# A nanobody against acylphosphatase, one side chain at a time

Acylphosphatase is a small enzyme that hydrolyzes acyl phosphates. The site considered here was an acidic helix and the neighboring edge of a β-sheet, and the binder was a 125-residue nanobody.

Target sequence: MSDDERATSDDGRVRAHVHVTGRVQGVFYRASTRDAARERGVDGWVRNLDDGRVEAVFEGPGDAVEAMVEWCETGSPAASVEGVDVASEAPEGITGFEIRR

Starting nanobody: QVQLVESGGGSVQAGGSLRLSCAASGTLDGIKFMGWFRQAPGKEREGVAALRMKRARRYYADSVKGRFTVSLDNAKNTVYLQMNSLKPEDTALYYCAASSSPGILLLPAKKYAYWGQGTQVTVSA

In silico complex, binder last:
Amino acid sequence: MSDDERATSDDGRVRAHVHVTGRVQGVFYRASTRDAARERGVDGWVRNLDDGRVEAVFEGPGDAVEAMVEWCETGSPAASVEGVDVASEAPEGITGFEIRR
Amino acid sequence: QVQLVESGGGSVQAGGSLRLSCAASGTLDGIKFMGWFRQAPGKEREGVAALRMKRARRYYADSVKGRFTVSLDNAKNTVYLQMNSLKPEDTALYYCAASSSPGILLLPAKKYAYWGQGTQVTVSA
């Protein structure tokens, strides 16, 4: 029987909710994330949290979202990423990629 | 070839904490993910948390994010699951598992080839 090879119930569209820890604020991380997501056709958003983390949502084709999650481990040139926490969510149909707050 | 042995289960009141351990013996070469599953009576086995090996990535089920943390001690080849703010619905048999399969999010159980025998966690109200 099919193993649900898409990792979701969607036709390849997935949504990842990501929290990035490290020296990730004040280093152009959000702008770099937006540019990387737009290059890959990934929808969503990115923002700084008051506790020093970066929060992002990536929605799109499974392989593109995985590439963005992988990108988050490096981030912008000046960033020093210590961890990337990822949770799956049901796609919400978001379009475009923007910096929030 | 890897063998997995879980420990650290037990009984705790709601709001409490437990830390599960999964000692891996053998080689982790080729293992892409290590993680934790749980199965409550009458429920399907579900993924809880996983690490992408050799990466800074950790994956969590929505129901445990913010409360559980998965980690790896490379020196001891041991994966931990720190469980905080436990709820009665966290009661389950918890399994450690390992996979050589690639993936994009929390992998389903069928992608895991290596399993421990399980450790019981019981959270009383």
């Amino acid at each position: 029987m099919s193993d649900d090879e898409r990792a979701t119930s969607d036709d390849g569209r997935v949504r990842a909710h990501v929290h990035v820890t490290g020296r990730v604020q004040g280093v152009f991380y959000r702008a770099s994330t937006r540019d990387a997501a737009r290059e890959r056709g990934v929808d969503g958003w990115v923002r700084n949290l008051d506790d020093g983390r970066v929060e992002a949502v990536f929605e799109g084709p499974g392989d593109a979202v995985e590439a963005m999650v992988e990108w988050c481990e490096t981030g912008s040139p000046a960033a020093s990423v210590e961890g990337v926490d990822v949770a799956s969510e049901a796609p919400e149909g978001i379009t475009g990629f923007e910096i929030r707050r | 070839q890897v063998q997995l042995v879980e420990s650290g289960g037990g009984s705790v009141q709601a709001g409490g904490s437990l830390r599960l351990s999964c000692a891996a013996s053998g080689t982790l070469d080729g293992i892409k993910f290590m993680g934790w599953f749980r199965q409550a009576p009458g429920k399907e086995r579900e993924g809880v948390a996983a690490l992408r090996m050799k990466r800074a990535r950790r994956y969590y089920a929505d129901s445990v994010k913010g409360r559980f943390t998965v980690s790896l001690d490379n020196a001891k080849n041991t994966v931990y699951l720190q469980m905080n703010s436990l709820k009665p619905e966290d009661t389950a048999l918890y399994y450690c598992a390992a996979s050589s399969s690639p993936g994009i999010l929390l992998l389903p159980a069928k992608k895991y080839a290596y399993w421990g025998q399980g450790t019981q966690v019981t959270v009383s109200a």

All structures and binding changes below were computed by a prediction model, and none was measured. Residues are numbered sequentially along each chain, without an antibody numbering scheme.

In the starting model, arginines in the nanobody's CDR2 loop formed salt bridges with the target's helix at Glu66, Glu70 and Glu73. The backbone of nanobody residues Ala56, Arg58 and Tyr60 hydrogen-bonded to the target's strand at Val84 and Val86, while the CDR3 loop lay against target Val14, Gly62 and Glu66. Each trial made one change to the incumbent, the best nanobody so far.

## CDR2 at the sheet edge

The Tyr59Val variant was predicted to bind much more tightly than the starting design. Tyr59 had packed against target Val86, which the smaller valine only grazed. The nanobody shifted, its Arg57 trading target Val84 for Val86 and its Leu105 settling onto target Val65 and Glu66. Valine favors β-strand geometry, and removing the ring may have allowed a better overall fit. This variant became the incumbent.

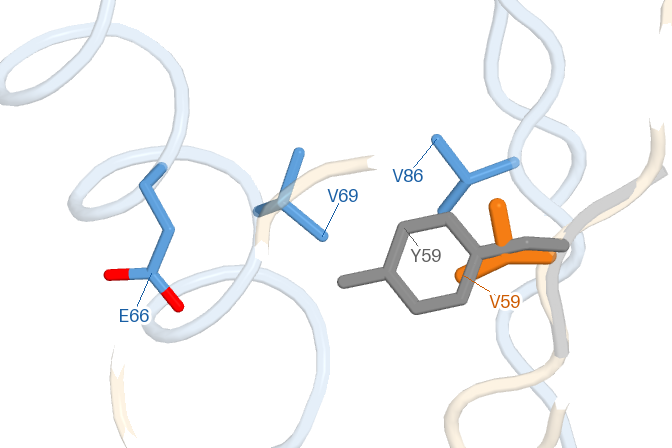
Tyr59Val near target Glu66, Val69 and Val86, with the old side chain gray, the new one orange and target residues blue. Only one of the repeated predictions is pictured each time, with dashes for its possible hydrogen bonds; the text counts only contacts that most of the models share.

## Along the acidic helix

For Ile104Leu, in CDR3, the prediction was weaker binding. Isoleucine had only brushed target Glu66, whereas leucine packed on Val65, Glu66 and Val69. The pose moved, however, and the nanobody's Leu105 lost those same residues. The new leucine seems to have displaced a neighbor better suited to the patch, so Ile104 stayed.

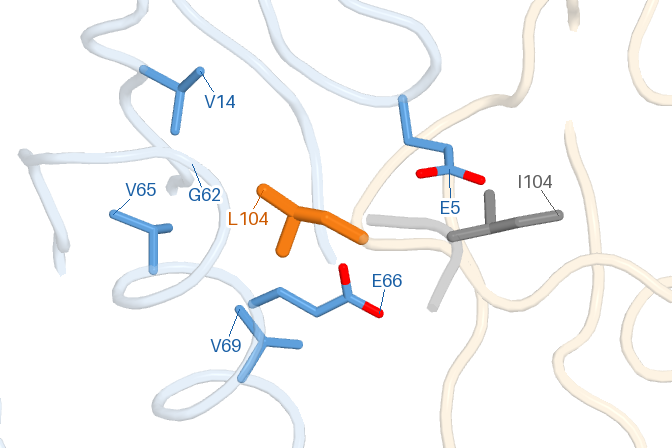
Ile104Leu with target Gly62, Val65, Glu66 and Val69.

Gly103Lys yielded a binder expected to grip more firmly than the incumbent. Glycine had made scant contact with target Glu66, and lysine packed against it. No salt bridge appeared, but the added contact and a positive charge beside an acidic helix could both have helped. Lys103 was carried forward alongside Val59.

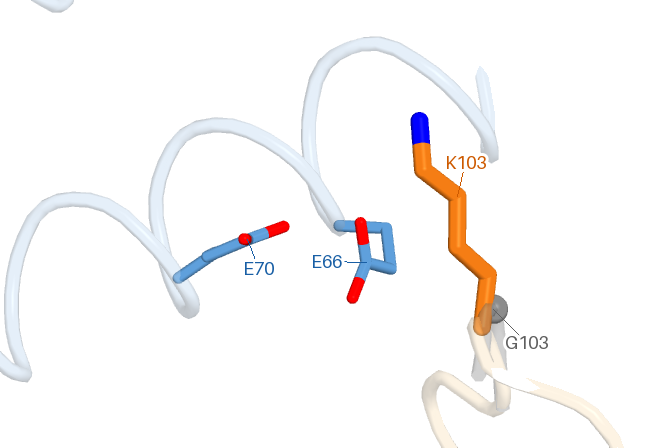
Gly103Lys with target Glu66 and Glu70.

The Arg55Tyr variant, in CDR2, was modelled as binding less tightly than the incumbent. Both side chains packed on target Glu73, and the nanobody's Lys103 even gained a salt bridge to Glu70. The contacts did not explain the decline, though losing a positive charge near these glutamates is a plausible cause. Arg55 was kept.

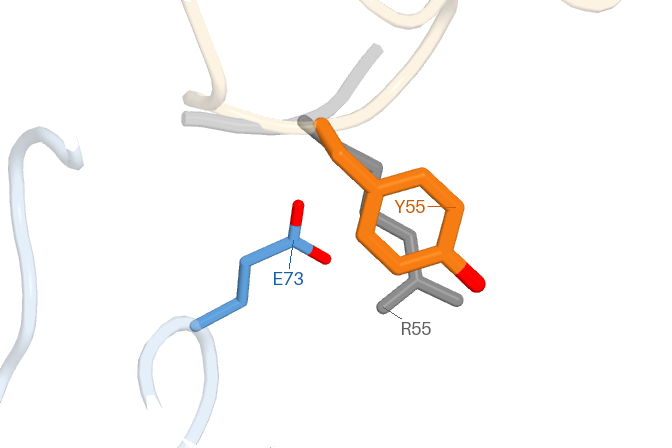
Arg55Tyr with target Glu73.

With Arg57Gly, predicted binding worsened sharply. Arg57 had formed salt bridges with target Glu66 and Glu73 while packing on Val69, Glu73 and Val86, thereby spanning helix and strand. Glycine offered only a backbone hydrogen bond to Glu73. The nanobody shifted and its Leu106 left target Ser88. New helix contacts from the nanobody's Arg52, Arg55 and Ala56 apparently could not compensate, and the change was dropped.

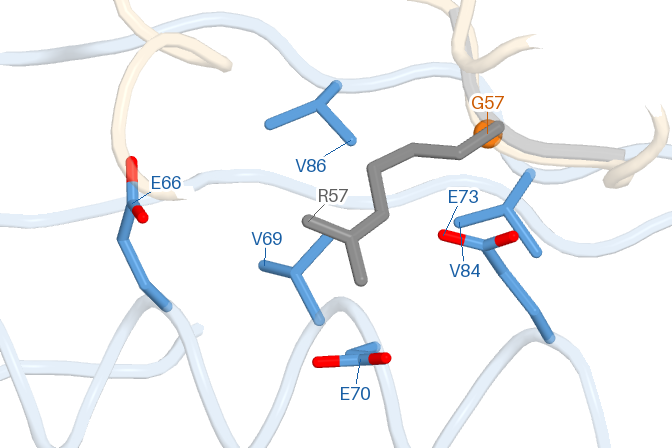
Arg57Gly with target Glu66, Val69, Glu73 and Val86.

## CDR3, the helix and the target's N-terminus

Lys110Glu gave a binder predicted to hold on about as firmly as the incumbent. Lysine had lightly touched target Asp4 and Glu5, and glutamate made no lasting contact. That a charge reversal mattered so little suggests this encounter with the acidic N-terminus contributed little. The incumbent stood.

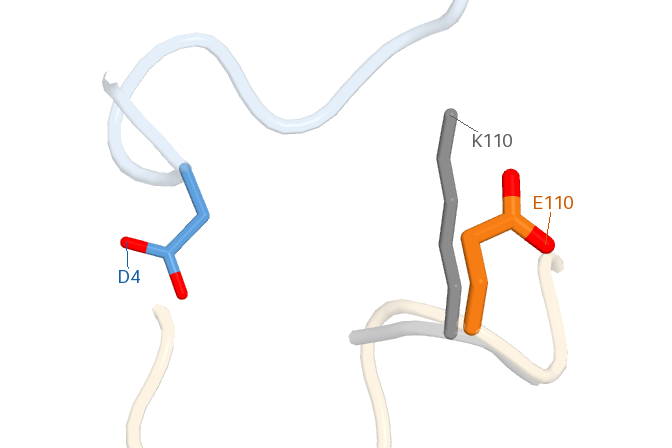
Lys110Glu with target Asp4.

The Leu105His variant was expected to bind far less tightly than the incumbent. Leucine had packed on target Val65 and Glu66, but histidine lay against Gly62 in a shifted pose. A flat, polar ring was probably a poor substitute for a branched hydrocarbon against valine, and it was not adopted.

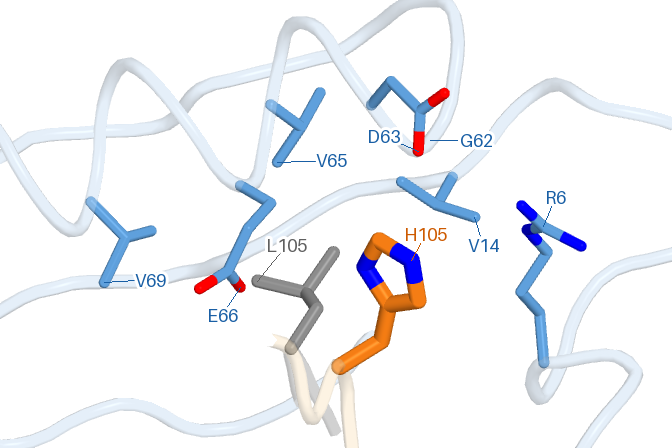
Leu105His with target Gly62, Val65, Glu66 and Val69.

Leu107His brought a large fall in predicted binding. Neither residue touched the target consistently, yet the pose changed. The nanobody lost its Arg52 salt bridge to target Glu73 and its Leu105 packing on Glu66, while its Arg55 gained a salt bridge to Glu70 and its Tyr60 packed on Asp85. Leu107, which was retained, may support the shape of CDR3 from within the nanobody.

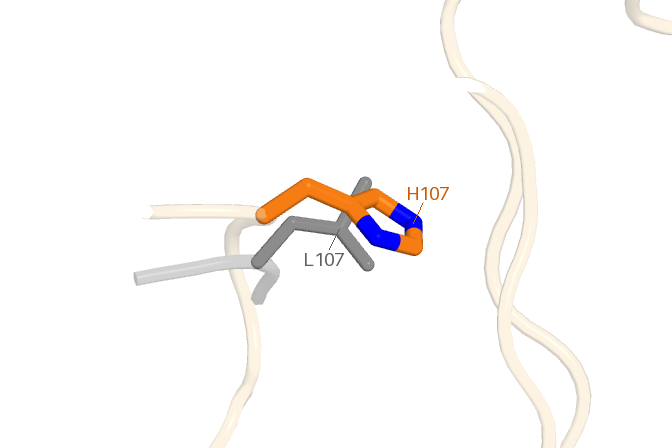
Leu107His, with no target residue near enough to draw.

Leu107Tyr also produced a binder with a much weaker modelled grip. Where leucine had made no steady contact, tyrosine just reached target Asp4, and the nanobody's Leu105 again came off Glu66. Both rings thus disturbed the same nearby contact, consistent with a structural role for leucine. The incumbent was unchanged.

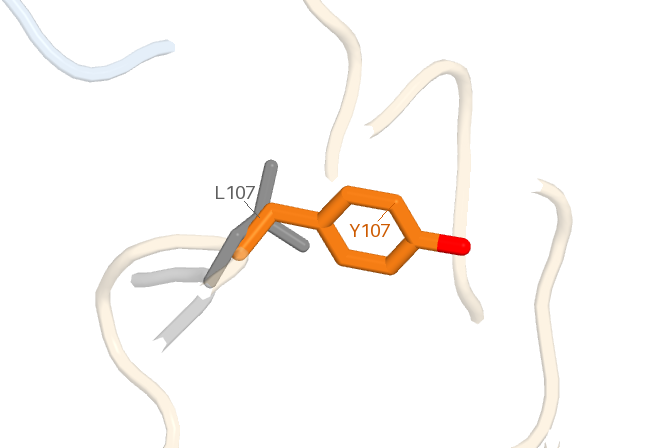
Leu107Tyr, with no target residue within drawing range.

The Pro108Lys variant was predicted to bind much more weakly than the incumbent. Proline had only skimmed target Glu5, and lysine found no steady partner despite the acidic residues nearby. The pose shifted too. Such a faint contact hardly explains the loss, but proline restricts the backbone and may have held the loop in shape. It stayed.

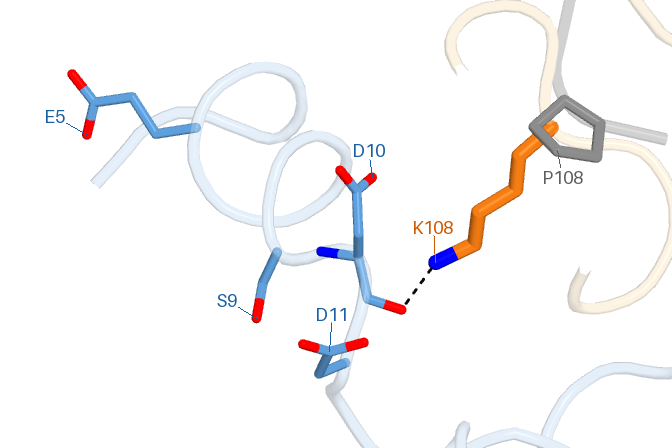
Pro108Lys with target Glu5, Ser9, Asp10 and Asp11.

For Pro108Ala, computed binding worsened, though less than with lysine. The light contact with target Glu5 disappeared, and the nanobody's Lys103 stopped packing on Glu66. Since even a small, neutral replacement carried a cost, proline's rigidity was the likelier explanation for both results. Alanine was set aside.

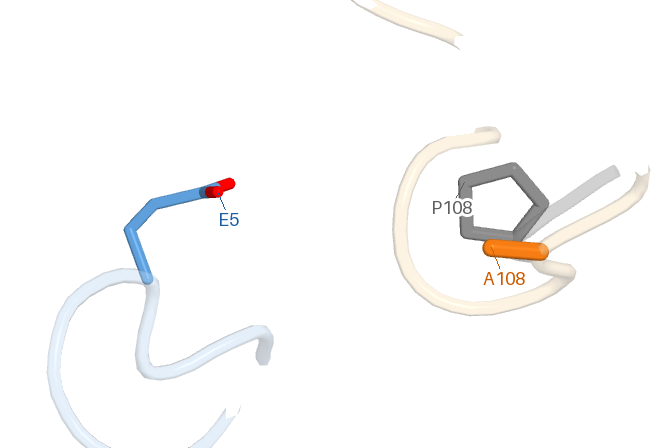
Pro108Ala with target Glu5.

Leu105Tyr yielded a binder expected to grip far less firmly than the incumbent. Tyrosine kept leucine's contact with target Glu66 but exchanged Val65 for Gly62 and Asp63. The pose moved, and the nanobody's Lys103 lost Glu66. Like histidine, this ring seemed unable to take leucine's place against Val65, and it was discarded.

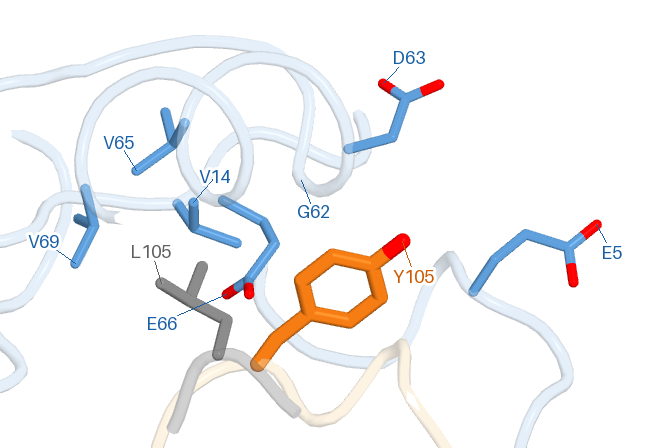
Leu105Tyr with target Gly62, Asp63, Val65 and Glu66.

## Across the sheet and helix

The Leu106Trp variant was predicted to bind about as well as the incumbent. Leucine had packed only on target Ser88. Tryptophan also covered Val14, Arg15, Ala16, Val86 and Ala87 on the sheet and reached Asp4, while the nanobody's Ala56 and Arg57 gained backbone hydrogen bonds to Glu73. The contacts did not reveal why this wider coverage brought no gain. Leucine remained in the incumbent.

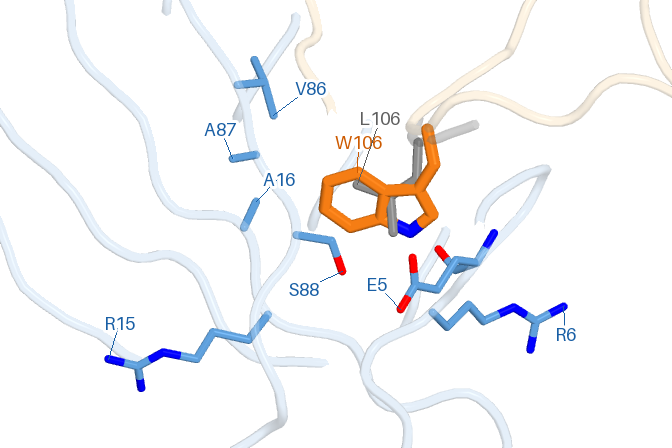
Leu106Trp with target Arg15, Ala16, Val86, Ala87 and Ser88.

With Leu105Lys, predicted binding dropped steeply. Leucine had rested on target Val65 and Glu66, but the lysine variant could not be placed with confidence, so its contacts were unknown. Together with histidine and tyrosine, it suggested that this position needed a compact, nonpolar side chain despite the surrounding acids. Leu105 was kept.

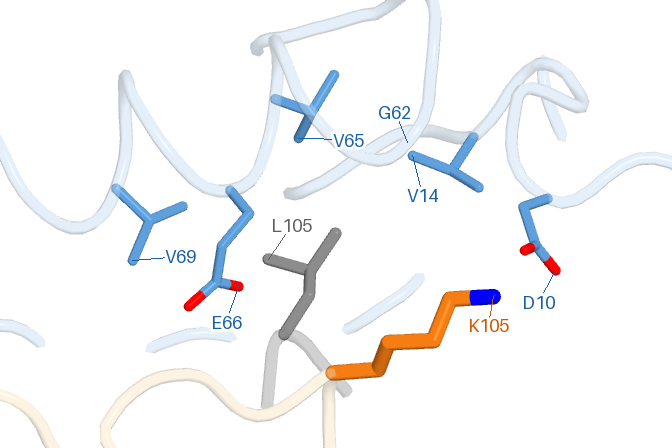
Leu105Lys with target Val14, Gly62, Val65, Glu66 and Val69.

Arg57Ser gave a binder whose computed grip was much weaker than the incumbent's. Serine hydrogen-bonded to target Glu73 and packed against it, but lacked arginine's salt bridges and its reach to Val69 and Val86. In the shifted pose, the nanobody's Lys103, Ile104 and Leu105 gained contacts with target Asp63, Glu66 and Ala16 respectively, while its Leu106 lost Ser88. As with glycine, local hydrogen bonding apparently could not replace a long, charged side chain, and Arg57 stayed.

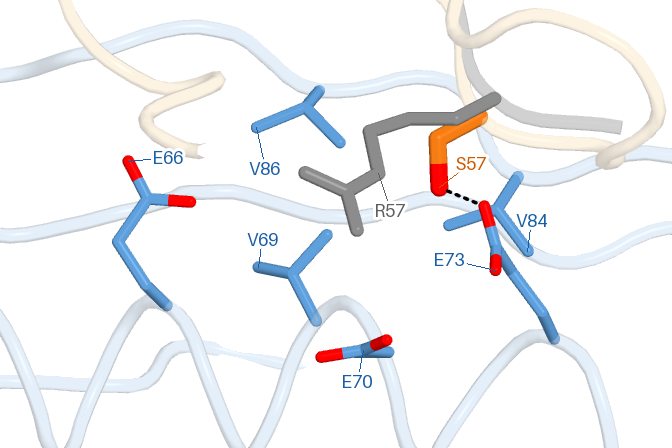
Arg57Ser with target Glu66, Val69, Glu73 and Val86.

The Arg52Tyr variant was expected to bind far less tightly than the incumbent. Arginine had formed a salt bridge with target Glu73, whereas tyrosine made no stable contact. The nanobody's Arg57 also lost target Val86, and its Lys103 lost Glu66. The salt bridge may therefore have helped seat both loops, and Arg52 was retained.

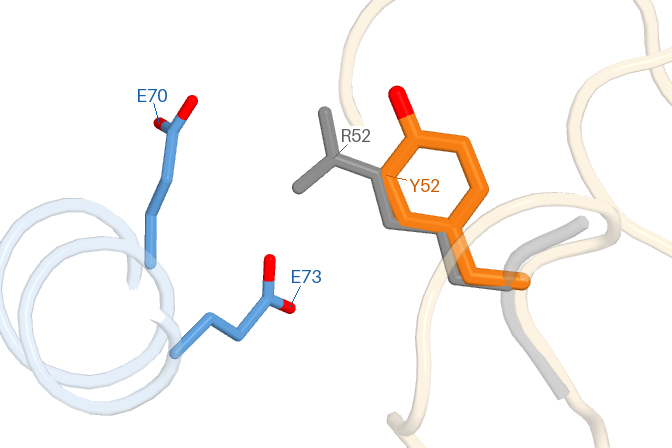
Arg52Tyr with target Glu70 and Glu73.

For Leu106Phe, predicted binding improved. Phenylalanine kept leucine's contact with target Ser88 and added Val14, Ala16, Val86 and Ala87, a largely nonpolar patch. The nanobody's Ala56 gained a backbone hydrogen bond to target Glu73, and its Tyr60 packed on Asp85. Tryptophan had covered this patch without benefit, but also pressed on the charged Asp4 and Arg15, so the smaller ring may have been the closer match. This variant became the incumbent.

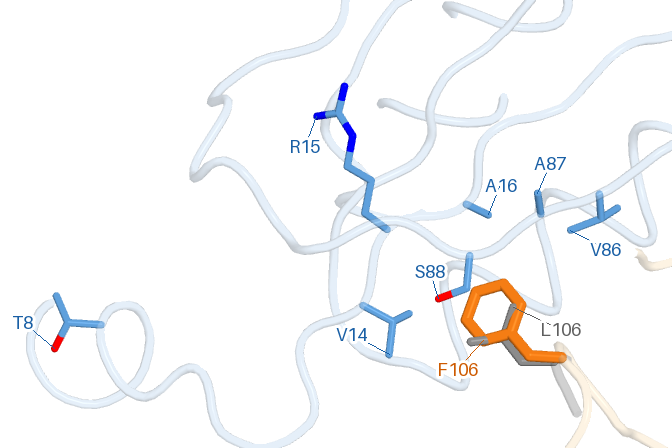
Leu106Phe with target Val14, Ala16, Val86, Ala87 and Ser88.

## The whole interface

The best design combined Tyr59Val, Gly103Lys and Leu106Phe. Its interface was modelled with confidence, and it was predicted to bind much more tightly than the starting nanobody.

Final nanobody: QVQLVESGGGSVQAGGSLRLSCAASGTLDGIKFMGWFRQAPGKEREGVAALRMKRARRVYADSVKGRFTVSLDNAKNTVYLQMNSLKPEDTALYYCAASSSPKILFLPAKKYAYWGQGTQVTVSA

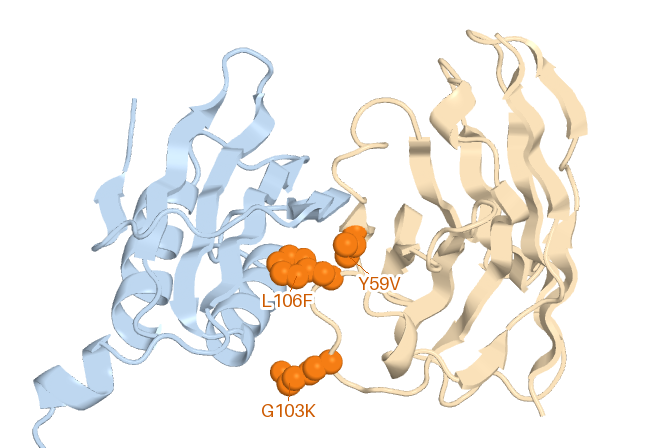
The final complex, with the target pale blue, the nanobody pale orange and the changed side chains as orange spheres.

Against this target, the predictions favored long, positive side chains facing the helix's Glu66, Glu70 and Glu73. Binder Arg52 and Arg57 mattered most among these, with smaller contributions from Arg55 and Lys103. Along the sheet edge, the best model kept backbone hydrogen bonds from binder residues 56, 58 and 60 to target Val84 and Val86, plus a salt bridge from Arg58 to Asp85. Valine was strongly preferred to tyrosine at binder position 59.

The nonpolar patches favored a matched fit over sheer contact area: leucine at binder position 105 against target Val65 and Val69, and phenylalanine at 106 over Val14, Ala16 and Val86. The predictions argued against shortening Arg57, swapping Arg52 or Arg55 for tyrosine, putting a polar ring or lysine at 105, or crowding that position with leucine at 104. They also favored leaving Leu107 and Pro108 alone, probably because these residues shape the loop that does the packing.